Engineer: The target is a toxin from Coriobacteriia, possibly just one domain of it: MELIAIHPHALKHGLTETDIICAWNSAFAWFRRDLENGGIDYVLVGLDGRSRLMELIARCCSDRDGYIIYHALVPPTRKVLREIGIDR

The starting minibinder is: MLKLVITIERPDGSKIIFEISDLSRLRRAAREDGFAPRMARSEREALMFISFDYIDEAEEALNARLRANGEDPEDYRLVFEVVD

Structure prediction before any mutation:
């Protein structure tokens, strides 16, 4: 499944596109959120270019077999770590 | 036709759902945006992309109310969807 784009909203916390792409490509844990109205989000954790854990949220664009990342945060929230099964 | 659905998930798993059918402001924002018209393949997708720009405003309002009530915003989830 392909990354279509990084939405500007994902950049609001001072993270660069490079950091986000590193985390996306290195994601080692994820959780599928089935949304109330049939949409799909994936919550992922990977490592940025400085070996920090980064949480990402990507929305599935069903007609394009791909994702748009609309949220990125360092460090991951406790909620995300619980969702993906990482105990930190 | 198209509507914006805002879902707030409480810690117990129950949900509050808001449906907004007047999308004139989102449509205007989509026409003026440099990302959504270029990247989207449909109006629904363009409005979905624009809706992500409003997540911060909605979260800020929700979090202010949650903190006033002594609750933890990390226990809540807010999700935007554009549906037909």
């Amino acid at each position: 499944m392909e990354l279509i784009a990084i939405h500007p909203h994902a950049l609001k916390h001072g993270l660069t596109e490079t950091d986000i792409i590193c985390a996306w490509n290195s994601a080692f844990a994820w959780f599928r959120r089935d949304l109330e109205n049939g949409g799909i989000d994936y919550v992922l954790v990977g490592l940025d270019g400085r070996s920090r854990l980064m949480e990402l949220i990507a929305r599935c664009c069903s007609d394009r077999d791909g994702y748009i990342i609309y949220h990125a945060l360092v460090p991951p929230t406790r909620k995300v770590l619980r969702e993906i099964g990482i105990d930190r | 036709m198209l509507k914006l659905v805002i879902t707030i998930e409480r810690p117990d798993g129950s949900k509050i759902i808001f449906e907004i059918s007047d999308l004139s402001r989102l449509r205007r924002a989509a026409r003026e945006d440099g990302f959504a018209p270029r990247m989207a393949r449909s109006e629904r997708e363009a409005l979905m992309f624009i809706s992500f720009d409003y997540i911060d405003e909605a979260e800020e309002a929700l979090n202010a109310r949650l903190r006033a009530n002594g609750e933890d915003p990390e226990d809540y989830r807010l999700v935007f969807e554009v549906v037909d």

Analyst: All structures here are computed, so every effect on binding is a prediction rather than a measurement.

Engineer: What does Arg77Ala/Phe80Leu, in the binder's third strand, do?

Analyst: Predicted binding hardly changes. Ala77 gives up a salt bridge to target Glu83 but escapes the like charges of target Arg33 and Lys79, which may even out. Leu80 keeps the backbone hydrogen bond to target Arg59.

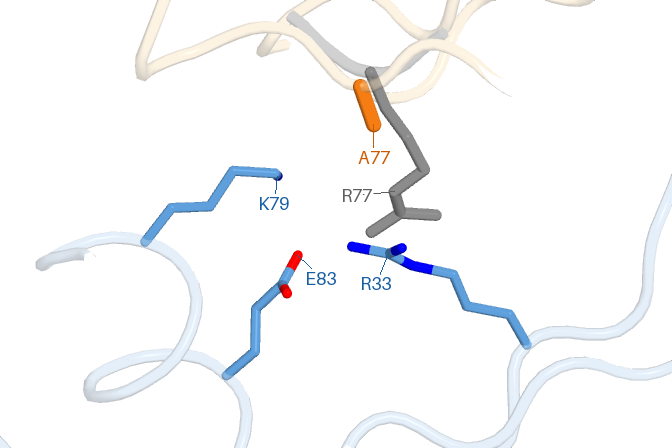
Arg77Ala near target Arg33, Lys79 and Glu83, with the old side chain gray, the new one orange and target residues blue. These views use one predicted model apiece and draw its polar contacts as dashes; the text goes by what most predictions agree on, which may be fewer bonds.

Engineer: And Glu45Ala/Phe52Leu, in the second helix?

Analyst: That is expected to hurt badly. Ala45 loses the salt bridge to target Arg64, while Leu52 still meets target His7 and Tyr70 but no longer reaches Arg59. Either loss could be responsible.

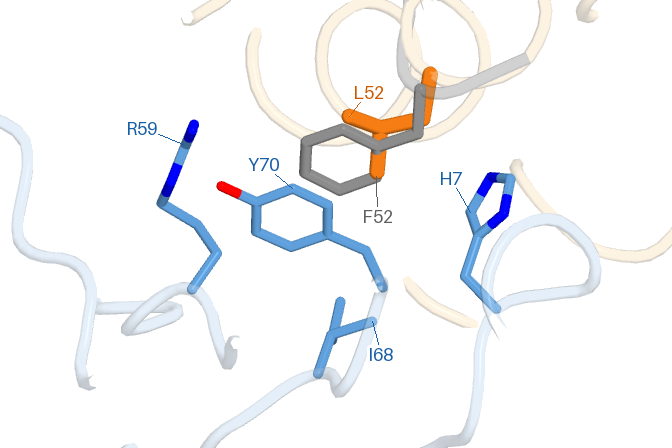
Phe52Leu with target His7, Arg59, Ile68 and Tyr70.

Engineer: What about Phe52His with Val83Ala, in the third strand?

Analyst: It should also hurt a great deal. Ala83 still touches target Asn37, but His52, like leucine, loses target Arg59. The smaller, more polar ring may fill this site poorly.

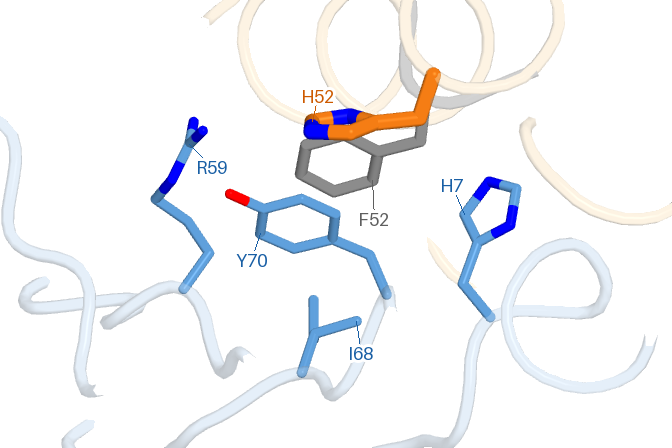
Phe52His with target His7, Arg59, Ile68 and Tyr70.

Engineer: How does Met39Tyr/Phe80Gln fare?

Analyst: It is expected to help, and becomes the current lead. In the loop before the second helix, Tyr39 retains the backbone hydrogen bond to target Arg64 and adds contact with target Ala5. Gln80 bonds through its backbone as before, so the added ring is a plausible, unproven cause.

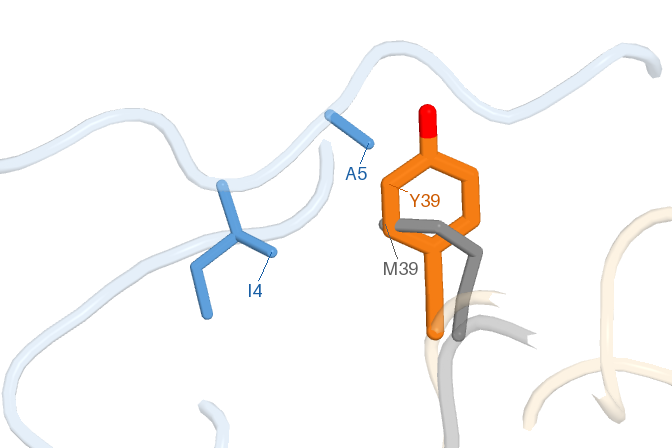
Met39Tyr beside target Ile4 and Ala5.

Engineer: And Tyr39His/Arg41Tyr in that loop?

Analyst: The prediction is about level, so the current lead stays. His39 preserves the contacts with target Ala5 and Arg64, suggesting another ring can serve. Tyr41 lies against Arg64 without arginine's like charge, to no evident net benefit.

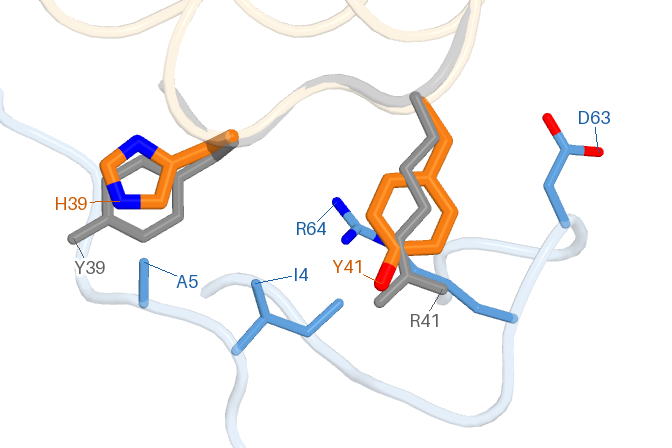
Tyr39His/Arg41Tyr with target Ile4, Ala5, Asp63 and Arg64.

Engineer: What comes of Met48Glu/Arg77Ile?

Analyst: This pair is predicted to help and is carried forward. On the second helix, Glu48 replaces simple contact with target Arg59 by a salt bridge. Ile77 only grazes target Arg33, Lys79 and Glu83, shedding both repulsion and attraction. Since the earlier candidate removing Arg77 was neutral, I suspect the new bridge matters more.

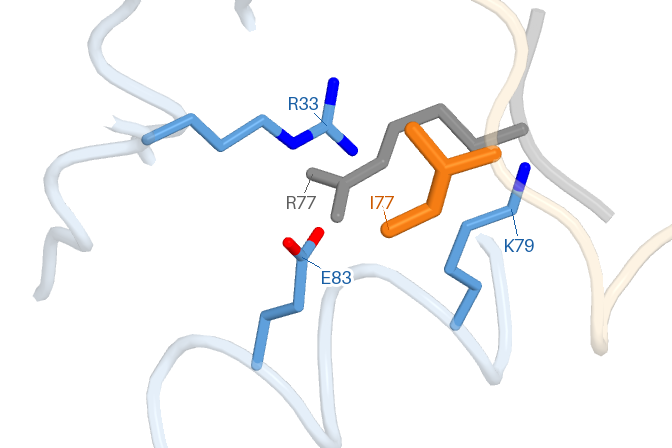
Arg77Ile with target Arg33, Lys79 and Glu83.

Engineer: Next, Phe49Leu/Gln80Asn?

Analyst: I expect it to hurt. Leu49, on the second helix, still contacts target His7 and Ile68, and Asn80 keeps the backbone bond to target Arg59. Binder Phe52 loses a backbone hydrogen bond to target His9, but the contacts offer little further explanation.

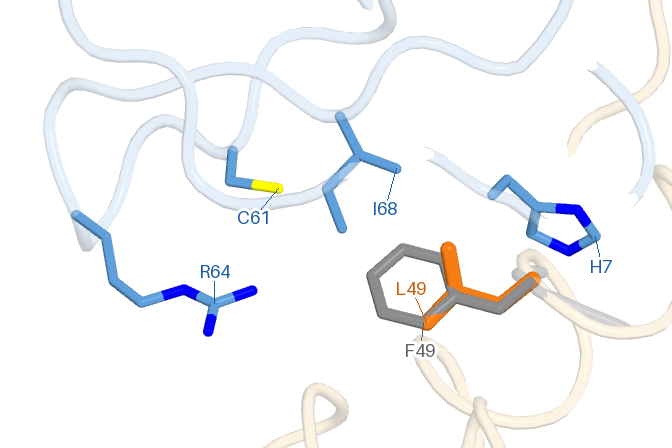
Phe49Leu with target His7, Cys61, Arg64 and Ile68.

Engineer: What happens with Glu48Thr/Glu81Gln?

Analyst: Binding is predicted to suffer. Thr48 cannot form the salt bridge to target Arg59. In the third strand, Gln81 loses hydrogen bonds to the target's Gly39 backbone and Asn37 side chain. Both sites appear to suit a carboxylate, though their effects are not separated.

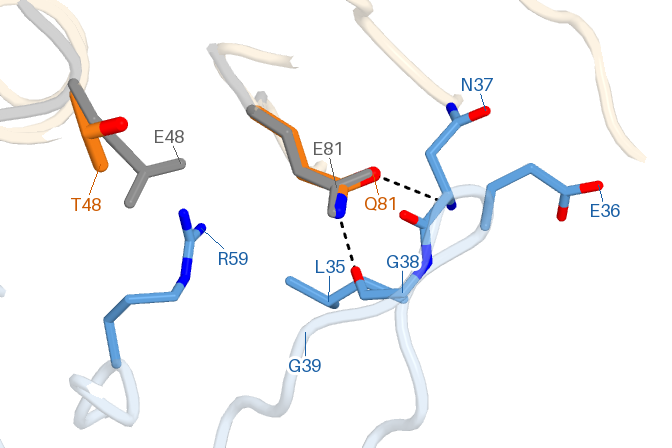
Glu81Gln/Glu48Thr with target Leu35, Glu36, Asn37, Gly38, Gly39 and Arg59.

Engineer: And Tyr39Asp with Asp53Gln, on the second helix?

Analyst: This is expected to hurt severely. Asp39 gains a salt bridge to target Arg64 but gives up the backbone bond and the contact with target Ile4 and Ala5. Position 53 is marginal to the interface either way. Charge pairing seems a poor replacement for covering that nonpolar patch.

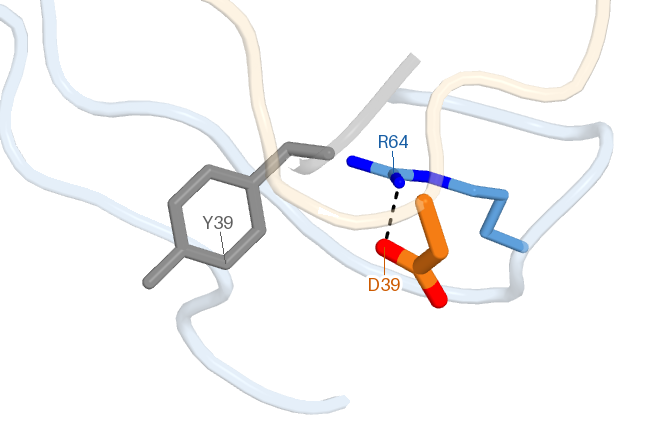
Tyr39Asp near target Arg64, with the old binder laid onto the new pose.

Engineer: How about Tyr39Leu/Val83Tyr?

Analyst: It should hurt. Leu39 holds the backbone bond to target Arg64 but leaves target Ile4 and Ala5. Tyr83 merely touches target Asn37, as valine does.

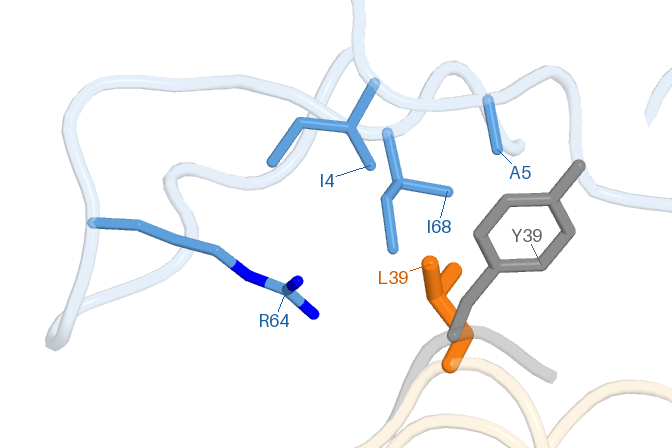
Tyr39Leu with target Ile4, Ala5, Arg64 and Ile68.

Engineer: And Lys15Glu/Tyr39Leu?

Analyst: That is also predicted to hurt. In the second strand, Glu15 turns a salt bridge with target Glu36 into a pairing of like charges. Leu39 reaches target Ile4 here but misses Ala5, again hinting that it covers less than a ring does.

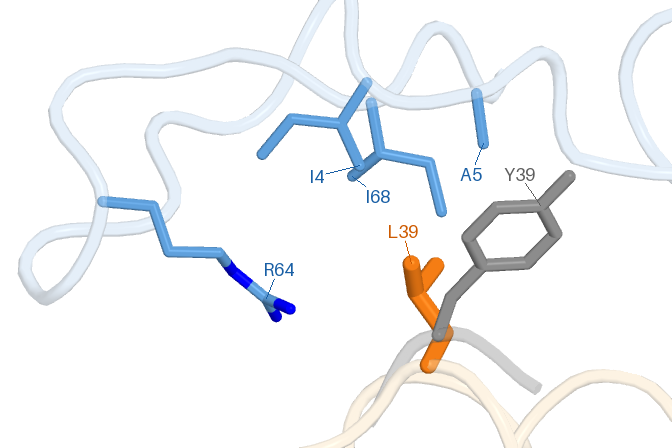
Tyr39Leu alongside target Ile4, Ala5, Arg64 and Ile68.

Engineer: What of Tyr39Trp/Phe52Leu?

Analyst: The models suggest it hurts greatly. Trp39 extends to target Ile68, while binder Phe35 loses target Ala5, Ile6 and Ile68. Leu52 again loses target Arg59. Phe35 also slipped in the earlier candidates that changed Phe52, so tryptophan need not be the cause.

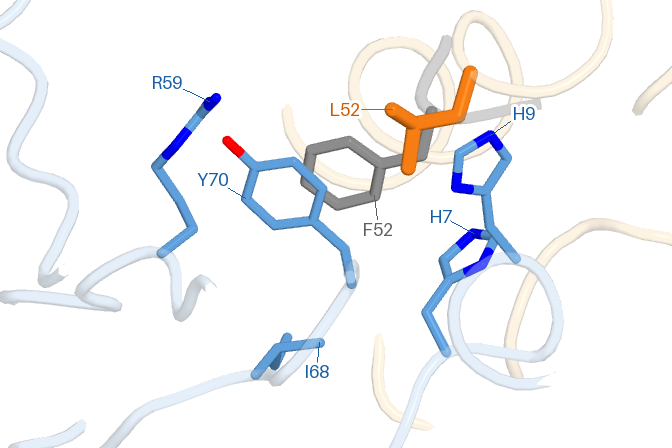
Phe52Leu with target His7, His9, Arg59, Ile68 and Tyr70.

Engineer: Then Asp72His/Gln80Trp?

Analyst: It is expected to hurt. In the loop before the third strand, His72 forfeits a salt bridge to target Arg78, and nearby binder Glu74 loses its hold on target Thr77 and Arg78. Trp80 adds nothing to the backbone bond with target Arg59. The lost acid may be the main cost.

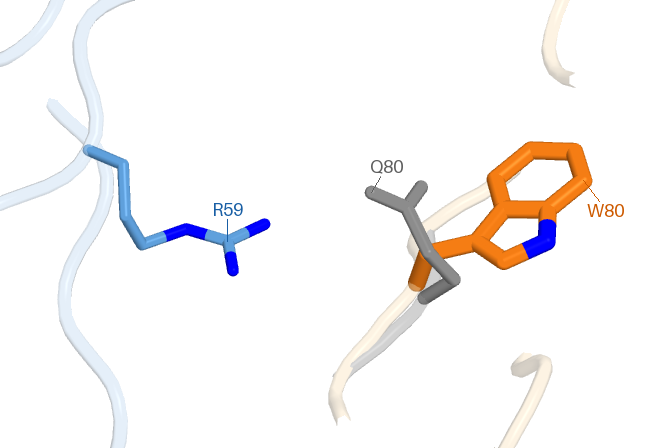
Gln80Trp beside target Arg59.

Engineer: What does Glu9Thr/Gln80Leu do?

Analyst: It should help, and takes over as the current lead. Position 9, in the first strand, has no lasting target contact either way, and Leu80 keeps the same backbone bond. Elsewhere, binder Arg41 gains a salt bridge to target Asp63, and binder Ile55 settles against target His9 and Tyr70. The benefit may be indirect; the substituted residues' contacts don't explain it.

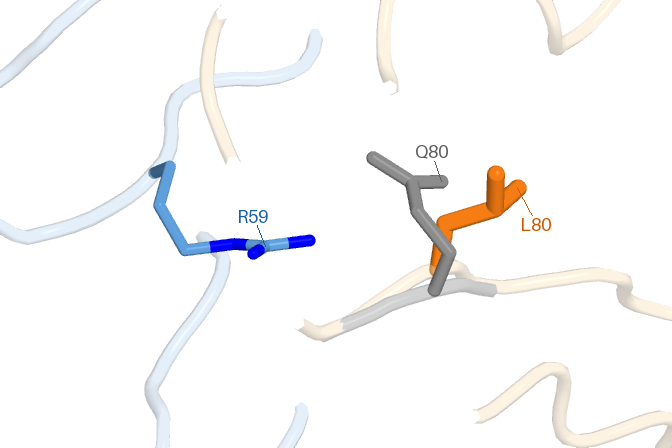
Gln80Leu beside target Arg59.

Engineer: And Tyr39Met/Arg41Ser?

Analyst: This one is predicted to hurt. Met39 loses target Ile4 and Ala5. Ser41 trades the salt bridge to target Asp63 for a hydrogen bond and no longer rests against target Arg64. Both plausibly loosen the loop's grip.

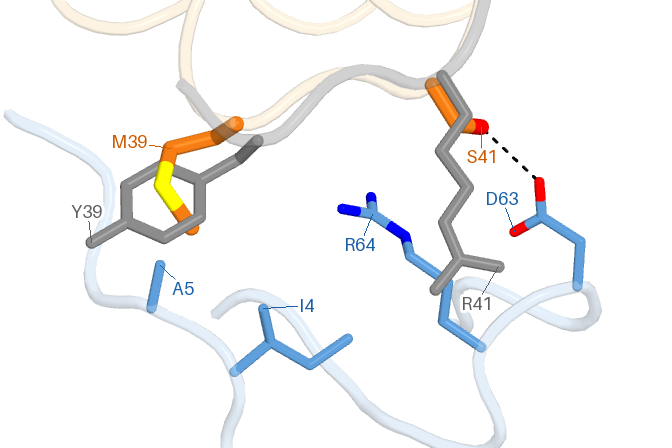
Tyr39Met/Arg41Ser with target Ile4, Ala5, Asp63 and Arg64.

Engineer: How does Val5Gln/Ile77Arg compare?

Analyst: Expect little difference, so it is not kept. Gln5, in the first strand, hydrogen bonds to target Asn37, but binder Glu81 loses its bonds to the target's Asn37 and Gly39 backbone. Arg77 restores both the bridge to target Glu83 and the like charge near Arg33. Gains and losses may cancel.

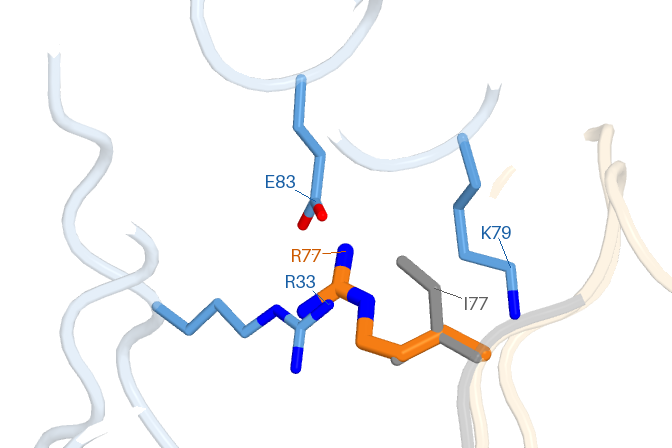
Ile77Arg with target Arg33, Lys79 and Glu83.

Engineer: What about Phe49Trp/Phe52Tyr?

Analyst: It is expected to hurt. Trp49 spreads onto target Ala5, His7 and Pro8, and Tyr52 adds a hydrogen bond to target Arg59. However, binder Phe35 loses target Ile6, His7 and Pro8, so the larger rings may simply crowd out a neighbor.

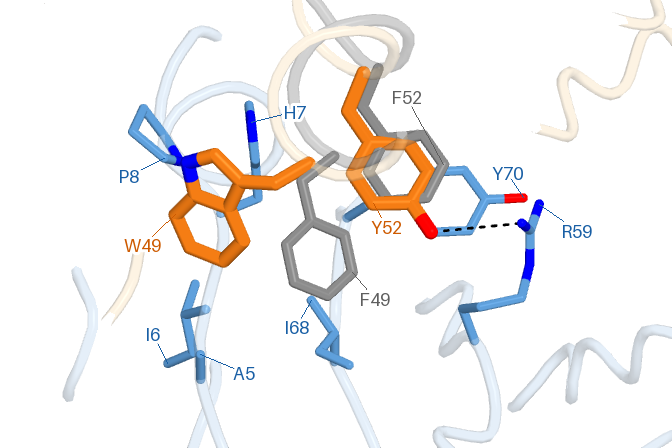
Phe49Trp/Phe52Tyr with target Ala5, Ile6, His7, Pro8, Arg59, Ile68 and Tyr70.

Engineer: And the loop substitutions Phe35Gly/Glu74Asp?

Analyst: Those should hurt. Gly35 has no side chain to cover target Ala5 through Pro8 and Ile68. The shorter Asp74 keeps its contacts with target Arg78 and Arg82 but loses the hydrogen bond to the Lys79 backbone. Either could contribute.

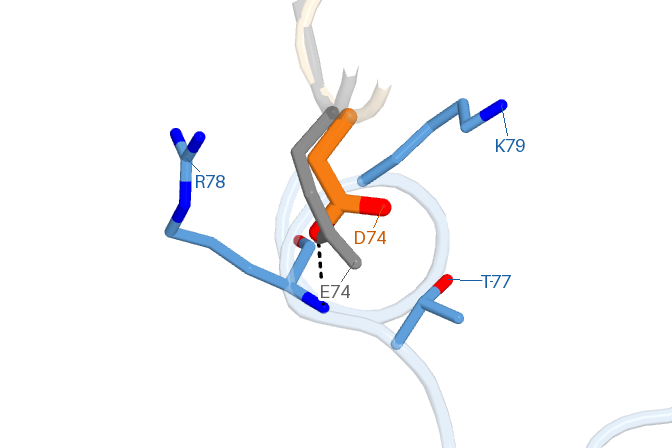
Glu74Asp with target Thr77, Arg78 and Lys79.

Engineer: What follows from Phe49Val/Glu74Tyr?

Analyst: The prediction is that it hurts. Val49 keeps the backbone bond to target His7 but falls short of Ile68. Tyr74 retains target Arg78 while losing hydrogen bonds to Lys79 and Arg82. Binder Arg41 and Glu45 also lose their salt bridges, so the disturbance seems to spread.

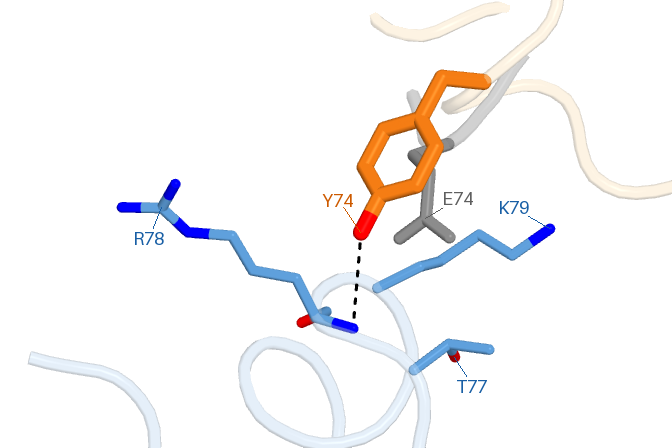
Glu74Tyr with target Thr77, Arg78 and Lys79.

Engineer: Which design is best overall?

Analyst: The one carrying Glu9Thr/Met39Tyr/Met48Glu/Arg77Ile/Phe80Leu. It is predicted to bind far better than the start, with a confidently modeled interface.

Its sequence is: MLKLVITITRPDGSKIIFEISDLSRLRRAAREDGFAPRYARSEREALEFISFDYIDEAEEALNARLRANGEDPEDYILVLEVVD

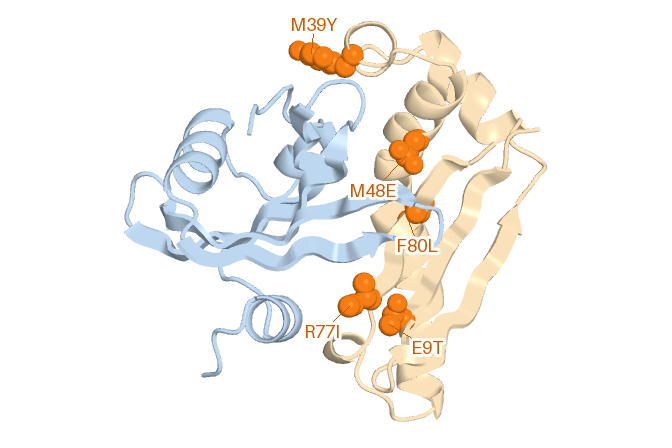
The final complex, with the target pale blue, the binder pale orange and side chains that differ from the start as orange spheres.

Engineer: So what does this target want from a binder?

Analyst: With the caution that every substitution came paired, the predictions favor an aromatic cluster. Binder Phe35 and Tyr39 cover target Ile4 through Pro8, Phe49 meets target Ile68, and Phe52 lies against target His7, Arg59 and Tyr70. Histidine appears tolerable at 39.

Around that, they favor acids facing the target's basic residues: binder Glu45 with Arg64, Glu48 with Arg59, Asp56 with Lys12, and Asp72 with Arg78. Binder Glu74 and Glu81 supply hydrogen bonds to the target's backbone. Position 77 looks tolerant. Position 80 binds through its backbone, and the best design has leucine there.

The predictions disfavor replacing Phe52 above all, along with nonaromatic residues at 39, shrinking Phe35 or Phe49, and removing those acids. Bulkier rings in the cluster also look risky, since their new contacts can come at a neighbor's expense.